User: A lone tyrosine sits on a strand of the cell division protein ZapA, at a site where strands meet a largely hydrophobic helical surface. I want to understand what a minibinder needs there.

The ZapA target is: MATVTIDINGRPYQVGCADGQEERVRILARQFDAHVRSVAGDVGQVGDLRLFLMAALMLADELHEARGKAQNSPSPAAPASASSDGVAEALNAVAARIEKIVQDI

The starting binder, 73 residues long, is: SSERELARRGVEAFGQLDDPDDAYIFGLLLGNEVKDEDPELRERVKEIARRKMEATGDPTAKAMYRAIIFFLN

The two are predicted to dock like this:
């Protein structure tokens, strides 16, 4: 069993992994960090665990489905290519849903 | 208390993540946050990882979930 230091949203974390999996952990952490930073850019700085939760659910089918649906509007040719308002709105709506889950229940 | 409540919600979200790569990296980060602060949540993370390990037929996913459990022991 090995320990790897990764950076997520500017903070270092030491996490454990199986021997030989260190590079895989670094790769997954960089991909996850990209999602965390994207959420932070969309919703602002709301705390590390909340951002991690939002990023994790963004990677889950629920958030990916919502984002893809907003990007694929009923008129697939024009609105999606001309505007990112639908994507931003869907992300904000899902972020509000996540925030409600995190805070209240 | 706010951070502990977020950690509890994180444990619930960990159980809902189906993709092994997403569950693995989030489970590692969550486990790191709770392992010394909240022994009850630490044990819940281990139990969820054990259930995910038993539920998957993918040997790579099994190894990933086993690593989470080992790290939290």
């Amino acid at each position: 069993m090995a320990t790897v230091t990764i950076d997520i949203n500017g903070r270092p974390y030491q996490v454990g992994c199986a021997d030989g999996q260190e590079e895989r952990v670094r790769i997954l952490a960089r991909q996850f960090d990209a999602h965390v930073r994207s959420v932070a850019g969309d919703v602002g700085q709301v705390g590390d665990l909340r951002l991690f939760l939002m990023a994790a659910l963004m990677l889950a089918d629920e958030l990916h489905e919502a984002r893809g649906k907003a990007q694929n509007s009923p008129s697939p040719a024009a609105p999606a290519s001309a505007s990112s308002d639908g994507v931003a709105e869907a992300l904000n709506a899902v972020a509000a849903r996540i925030e409600k889950i995190v805070q209240d229940i | 208390s706010s951070e502990r409540e977020l950690a509890r919600r994180g444990v619930e979200a960990f159980g809902q993540l189906d993709d092994p790569d997403d569950a693995y990296i989030f489970g590692l980060l969550l486990g790191n946050e709770v392992k010394d602060e909240d022994p009850e949540l630490r044990e819940r993370v281990k139990e969820i990882a054990r259930r995910k390990m038993e539920a998957t037929g993918d040997p790579t996913a099994k190894a990933m979930y086993r690593a989470i459990i080992f790290f939290l022991n």

Reply: All structures and outcomes here come from a prediction model rather than from measurement, so real binding may differ. Each variant is compared with the baseline, the best design up to that point.

User: Does mutating the binder from D to F at position 21 compromise recognition of the target?

Reply: Yes, predicted recognition is compromised. D21, on the binder's second helix, forms a salt bridge with target R24 and rests against target L28. The variant cannot be placed reliably, plausibly because phenylalanine adds bulk and has no charge to pair with the arginine. D21 stays.

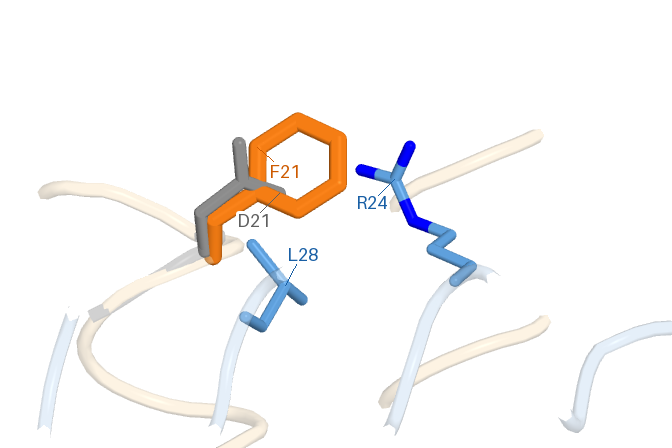
D to F at position 21, overlaid on the earlier pose, with the old side chain gray, the new one orange and target R24 and L28 blue. Here and below, any dashes link polar atoms that lie close in one sampled model; the text goes by what most predictions agree on, which may be fewer bonds.

User: Does the variant with L to M at position 29 bind more tightly than the baseline?

Reply: No, binding is predicted to be weaker. Binder L29, also on helix 2, nestles among target I8, Y13 and F32, whereas methionine leaves the binding mode uncertain. Both are hydrophobic, so leucine's branched shape may be what matters.

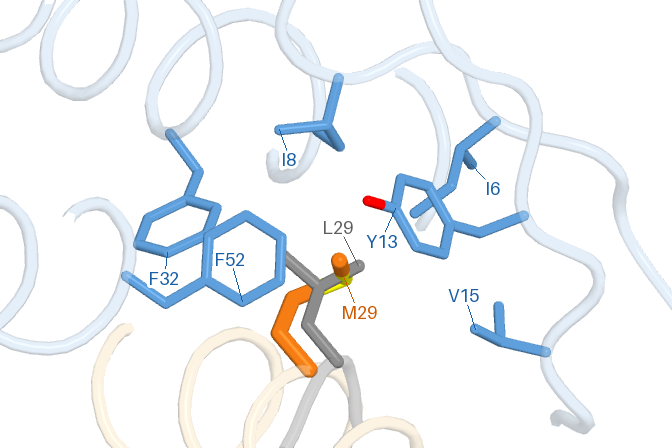
L to M at position 29, among target I8, Y13, F32 and F52.

User: Is the variant with A to E at position 63 worse at binding than the baseline?

Reply: No, it is predicted to be better, and it becomes the baseline. On binder helix 4, alanine has no consistent target partner, and glutamate only grazes target A18. So light a contact does not explain the gain.

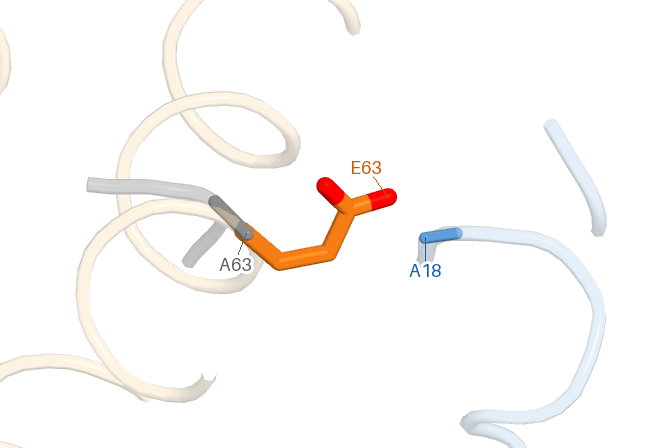
A to E at position 63, beside target A18.

User: How would L to A at position 29 change engagement with the target?

Reply: It is expected to weaken engagement greatly. In this baseline, binder L29 links the target's strand residues I8 and Y13 with its helical F32 and F52. Alanine probably leaves a cavity between them, and no dependable arrangement emerges.

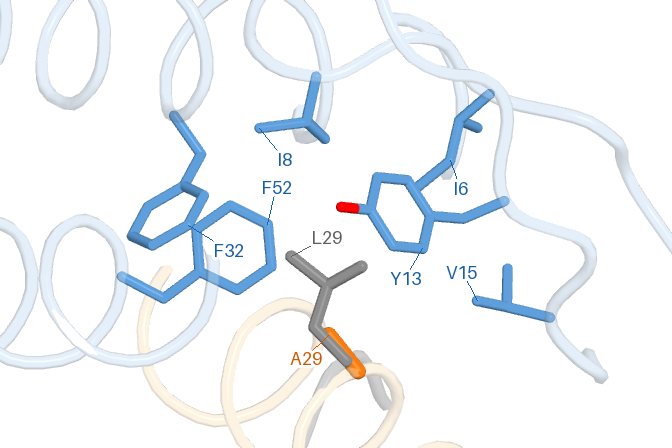
L to A at position 29, overlaid on the earlier pose, with target I8, Y13, F32 and F52.

User: How does L to S at position 29 alter the way the binder recognises the target?

Reply: Predicted recognition worsens sharply, and the binder's placement is again unclear. Serine is probably too short to replace leucine against target I8, Y13, F32 and F52, and burying a hydroxyl without a partner is costly.

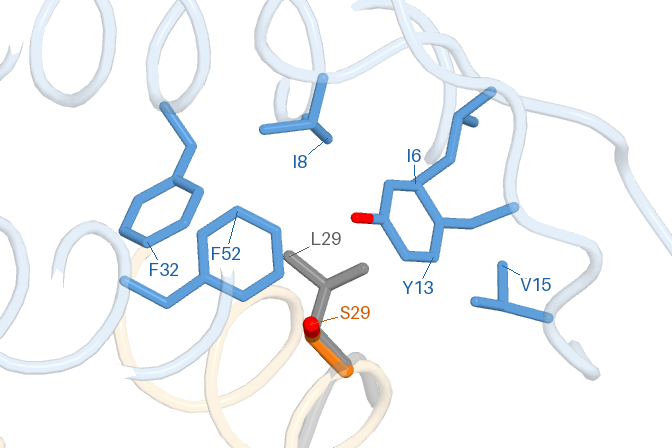
L to S at position 29, overlaid on the earlier pose, with target I8, Y13, F32 and F52.

User: What is the predicted binding consequence of F to A at position 26?

Reply: Decline, and a large one. The ring of binder F26 lies against F52 and A56 on a target helix. With only a methyl group left, the model finds no convincing complex, which suggests that this hydrophobic contact is an anchor.

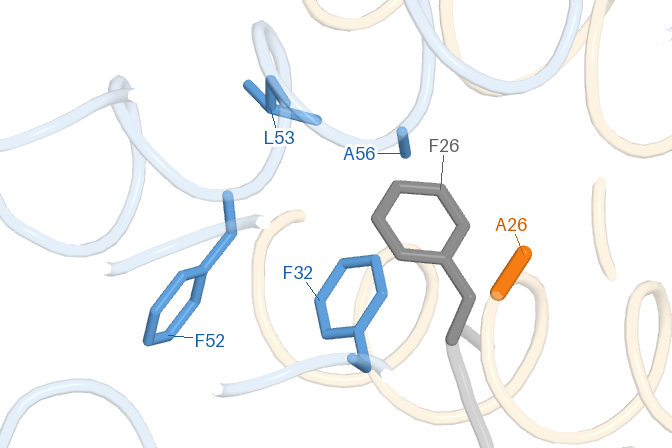
F to A at position 26, facing target F32, F52, L53 and A56.

User: Does F to D at position 26 compromise recognition?

Reply: Yes, severely, according to the prediction. Aspartate removes the ring from target F52 and A56 and offers that nonpolar patch a charge that prefers water. This may be why the binder has no clear placement. F26 stays.

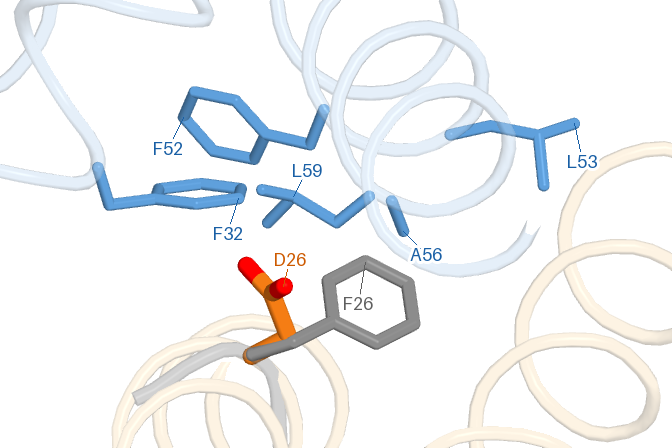
F to D at position 26, overlaid on the earlier pose, with target F52, L53 and A56.

User: Does the variant with E to D at position 3 bind more tightly than the baseline?

Reply: No, computed binding is essentially unchanged, so E3 stays. This glutamate on binder helix 1 just brushes target L49, and the shorter aspartate makes no lasting contact. Elsewhere, binder F26 gains target L53 as binder R9 loses it, and binder L17 and L28 also shed contacts. Position 3 appears peripheral.

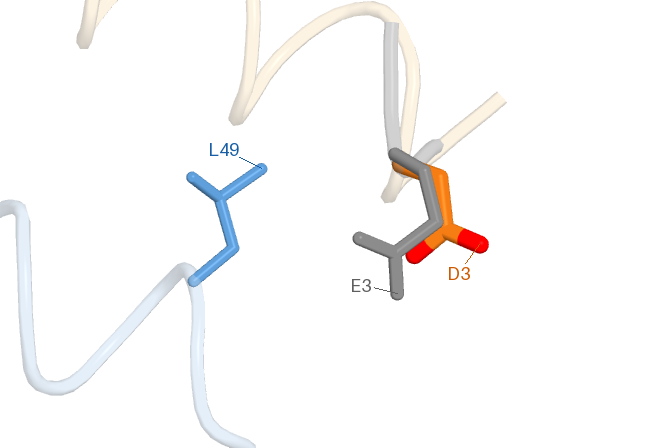
E to D at position 3, near target L49.

User: Is the variant with L to F at position 29 worse at binding than the baseline?

Reply: Yes, it is predicted to be far worse, with no trustworthy bound structure. The space among target I8, Y13, F32 and F52 may not accommodate a rigid ring. Since smaller, more flexible and bulkier replacements all lose, the pocket seems to select for leucine's shape. L29 stays.

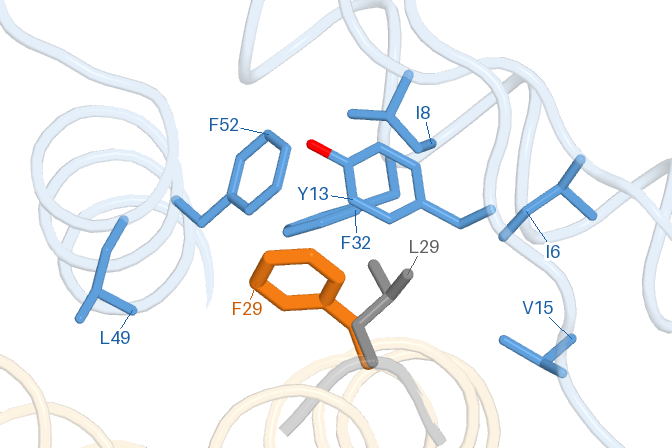
L to F at position 29, surrounded by target I8, Y13, F32 and F52.

User: How would L to A at position 28 change the binder's engagement?

Reply: It greatly strengthens modelled engagement and joins E63 in the baseline. The leucine on binder helix 2 touches target V15 and V25, while alanine keeps only V15. Binder Y24 gains a hydrogen bond to the backbone of target G16, and binder F26 reaches target L53. The smaller side chain may let the helix settle better against the strand. That apparently outweighs binder L17 leaving target L59, binder Y24 leaving target L28, and binder E33 nearing the like charge of target D48.

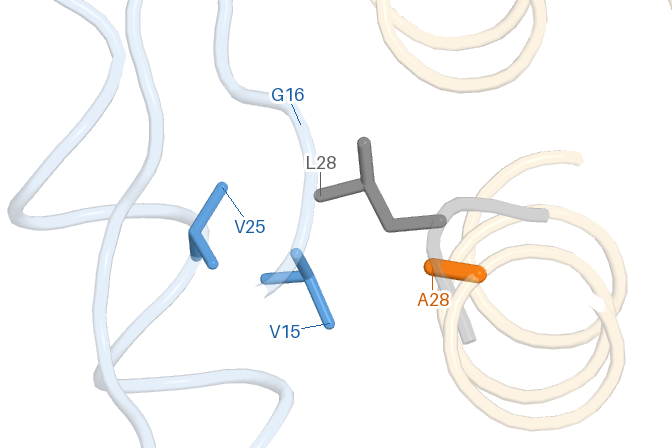
L to A at binder position 28, with target V15, G16 and V25.

User: How does F to L at position 71 alter recognition?

Reply: Predicted recognition is about the same, so F71 remains. From binder helix 4, its ring covers target T3, Q14, V15 and G16. Leucine keeps V15 and G16, while binder M64 picks up target Q21. The ring's wider reach seems dispensable.

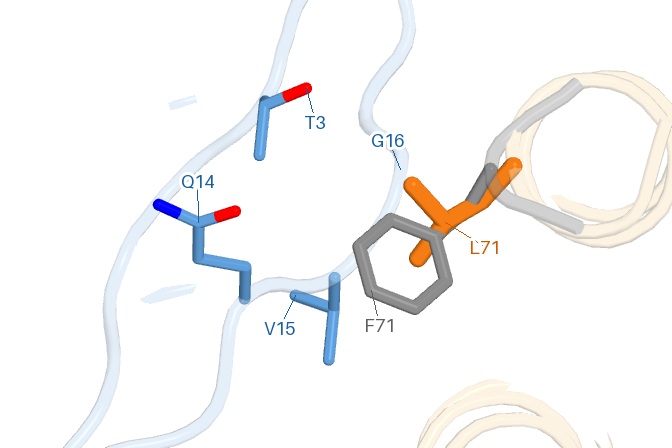
F to L at position 71, over target T3, Q14, V15 and G16.

User: Give me a verdict on the expected effect of L to F at position 6 on binding.

Reply: Decline, so L6 is kept. This leucine on binder helix 1 leans on target L49 and R50. Phenylalanine keeps R50 but trades L49 for target L53 and I101. Binder R9, A67 and F71 lose contacts while M64 and F71 gain others, so the ring may shift how the binder sits.

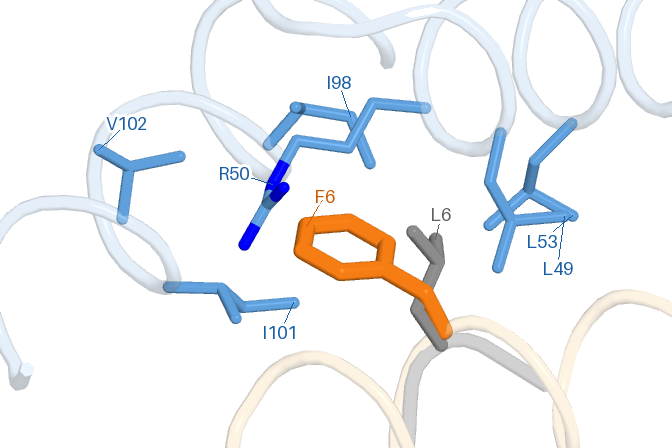
L to F at position 6, with the old binder overlaid on the new pose, near target L49, R50, L53 and I101.

User: Does F to V at position 71 compromise recognition?

Reply: No, modelled recognition is essentially unaffected, and the baseline stands. Valine gives up target T3 and Q14 and merely skims V15 and G16, while binder M64 again meets target Q21. This position evidently tolerates smaller hydrophobic side chains.

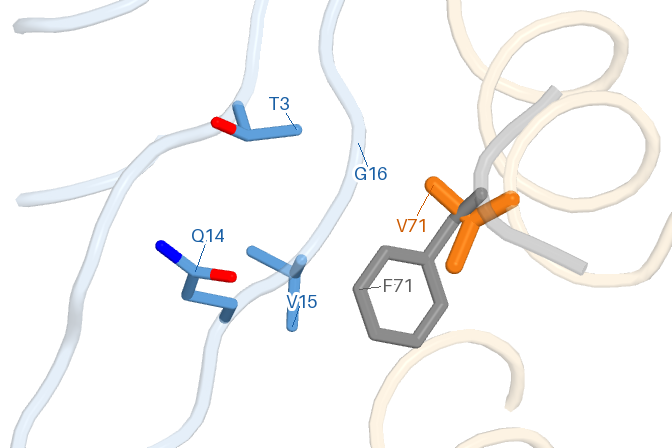
F to V at position 71, over target T3, Q14, V15 and G16.

User: Does the variant with A to V at position 13 bind more tightly than the baseline?

Reply: Yes, it is predicted to bind more tightly, and the mutation is carried forward. Alanine on binder helix 1 scarcely reaches target L53, whereas valine sits against both L53 and L57. Its extra methyl groups probably fill spare room beside these leucines.

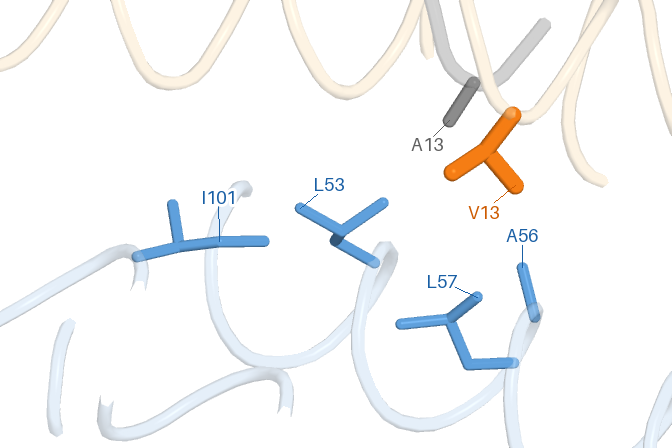
A to V at binder position 13, facing target L53, A56, L57 and I101.

User: Is the variant combining L to F at position 29 with A to Y at position 67 worse at binding than the baseline?

Reply: Yes, far worse in the prediction, and neither mutation is kept. Binder F29 retains target Y13 and F52 but exchanges I8 and F32 for L49. On binder helix 4, Y67 adds target A18 to alanine's partners M1, G16 and C17, while binder R66 loses target M1. Phenylalanine at 29 is already damaging alone, so the tyrosine's share is unknown.

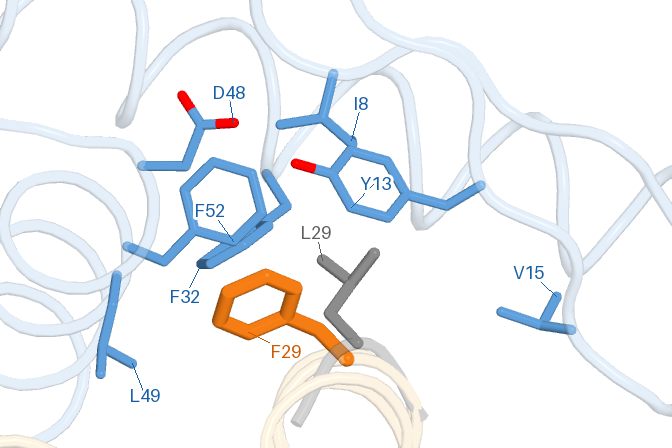
L to F at position 29 in the paired variant, with target I8, Y13, F32, L49 and F52.

User: How would D to V at position 22, together with N to T at position 32, change engagement?

Reply: The pair strengthens predicted engagement, and both helix 2 mutations enter the baseline. Binder D22 touches target L59, and valine adds target A56, plausibly suiting that nonpolar surface better than a charge does. At binder position 32, a hydrogen bond to the backbone of target Q14 gives way to threonine resting on target Y13. Binder I25 also loses target L28. Neither mutation can be credited separately.

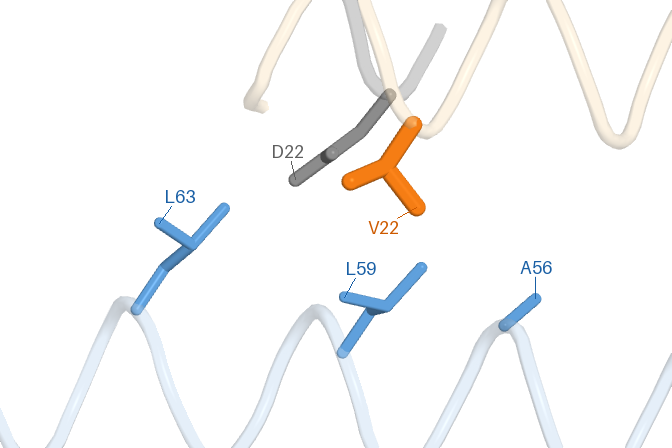
D to V at position 22 in the paired variant, beside target A56, L59 and L63.

User: How does A to W at position 67 alter recognition?

Reply: Computed recognition worsens greatly, so A67 stays. Tryptophan keeps target M1, G16 and C17 and adds A18. Binder helix 2 gains contacts too, including a hydrogen bond from E33 to target Y13. However, binder E33, T60 and R66 part from target L49, R24 and M1, respectively. The large ring may wedge helix 4 out of position.

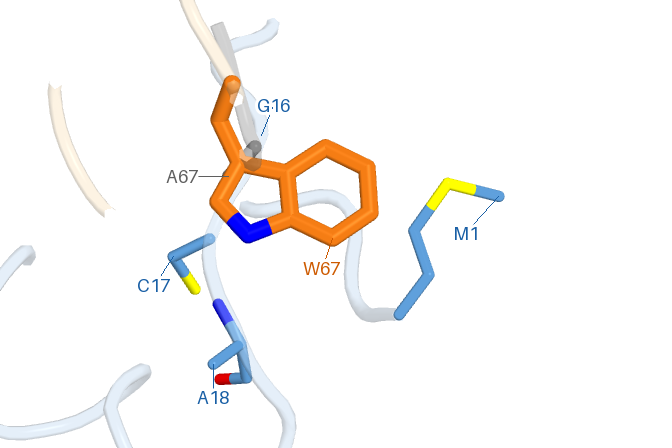
A to W at position 67, against target M1, G16, C17 and A18.

User: What is predicted for binding with L to Q at position 6 plus E to I at position 63?

Reply: Decline, and neither is retained. Binder Q6 keeps target L49 but swaps R50 for I105. Binder E63 lightly touches target M1, A18 and Q21, while isoleucine sits more firmly on A18 and Q21. A polar group at 6 or the lost charge at 63 could be responsible, but this variant cannot separate them.

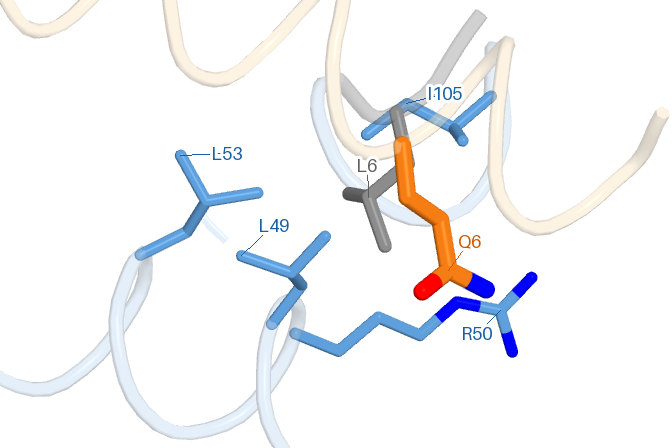
L to Q at position 6 in the paired variant, near target L49, R50, L53 and I105.

User: Which design comes out best overall?

Reply: The one carrying A to V at position 13, D to V at 22, L to A at 28, N to T at 32 and A to E at 63. It is predicted to bind far better than the start, and its interface is modelled with confidence.

Its sequence is: SSERELARRGVEVFGQLDDPDVAYIFGALLGTEVKDEDPELRERVKEIARRKMEATGDPTAKEMYRAIIFFLN

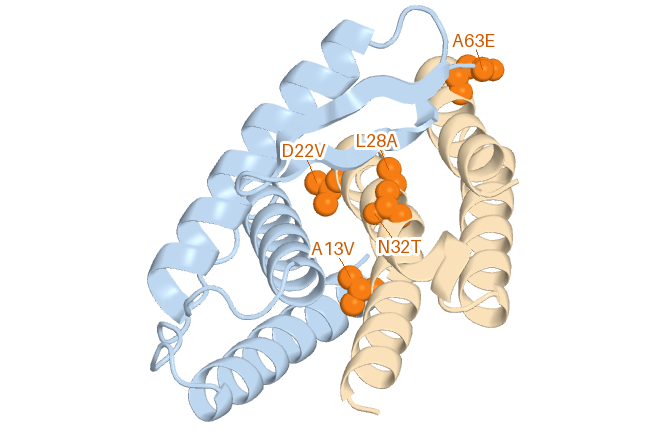
The whole final complex, with the target pale blue, the binder pale orange and the side chains that differ from the start as orange spheres.

User: So what does this target want from a binder?

Reply: The predictions favor an interface centred on binder helix 2. Leucine at 29 fits among target I8, Y13, F32 and F52, phenylalanine at 26 covers target F52, L53 and A56, and aspartate at 21 pairs with target R24. A small alanine at 28 goes with a hydrogen bond from binder Y24 to the target backbone.

Around that core, they favor valine at 13 against target L53 and L57, leucine at 6, and valine at 22 together with threonine at 32. Glutamate at 63 beats alanine for no obvious structural reason, while positions 3 and 71 tolerate the replacements considered.

They argue against reshaping the leucine at 29, removing the ring at 26, replacing the acid at 21 with a ring, or adding aromatic bulk at 6 or 67. A side chain that fits the available space tends to fare better than one that simply touches more of the target.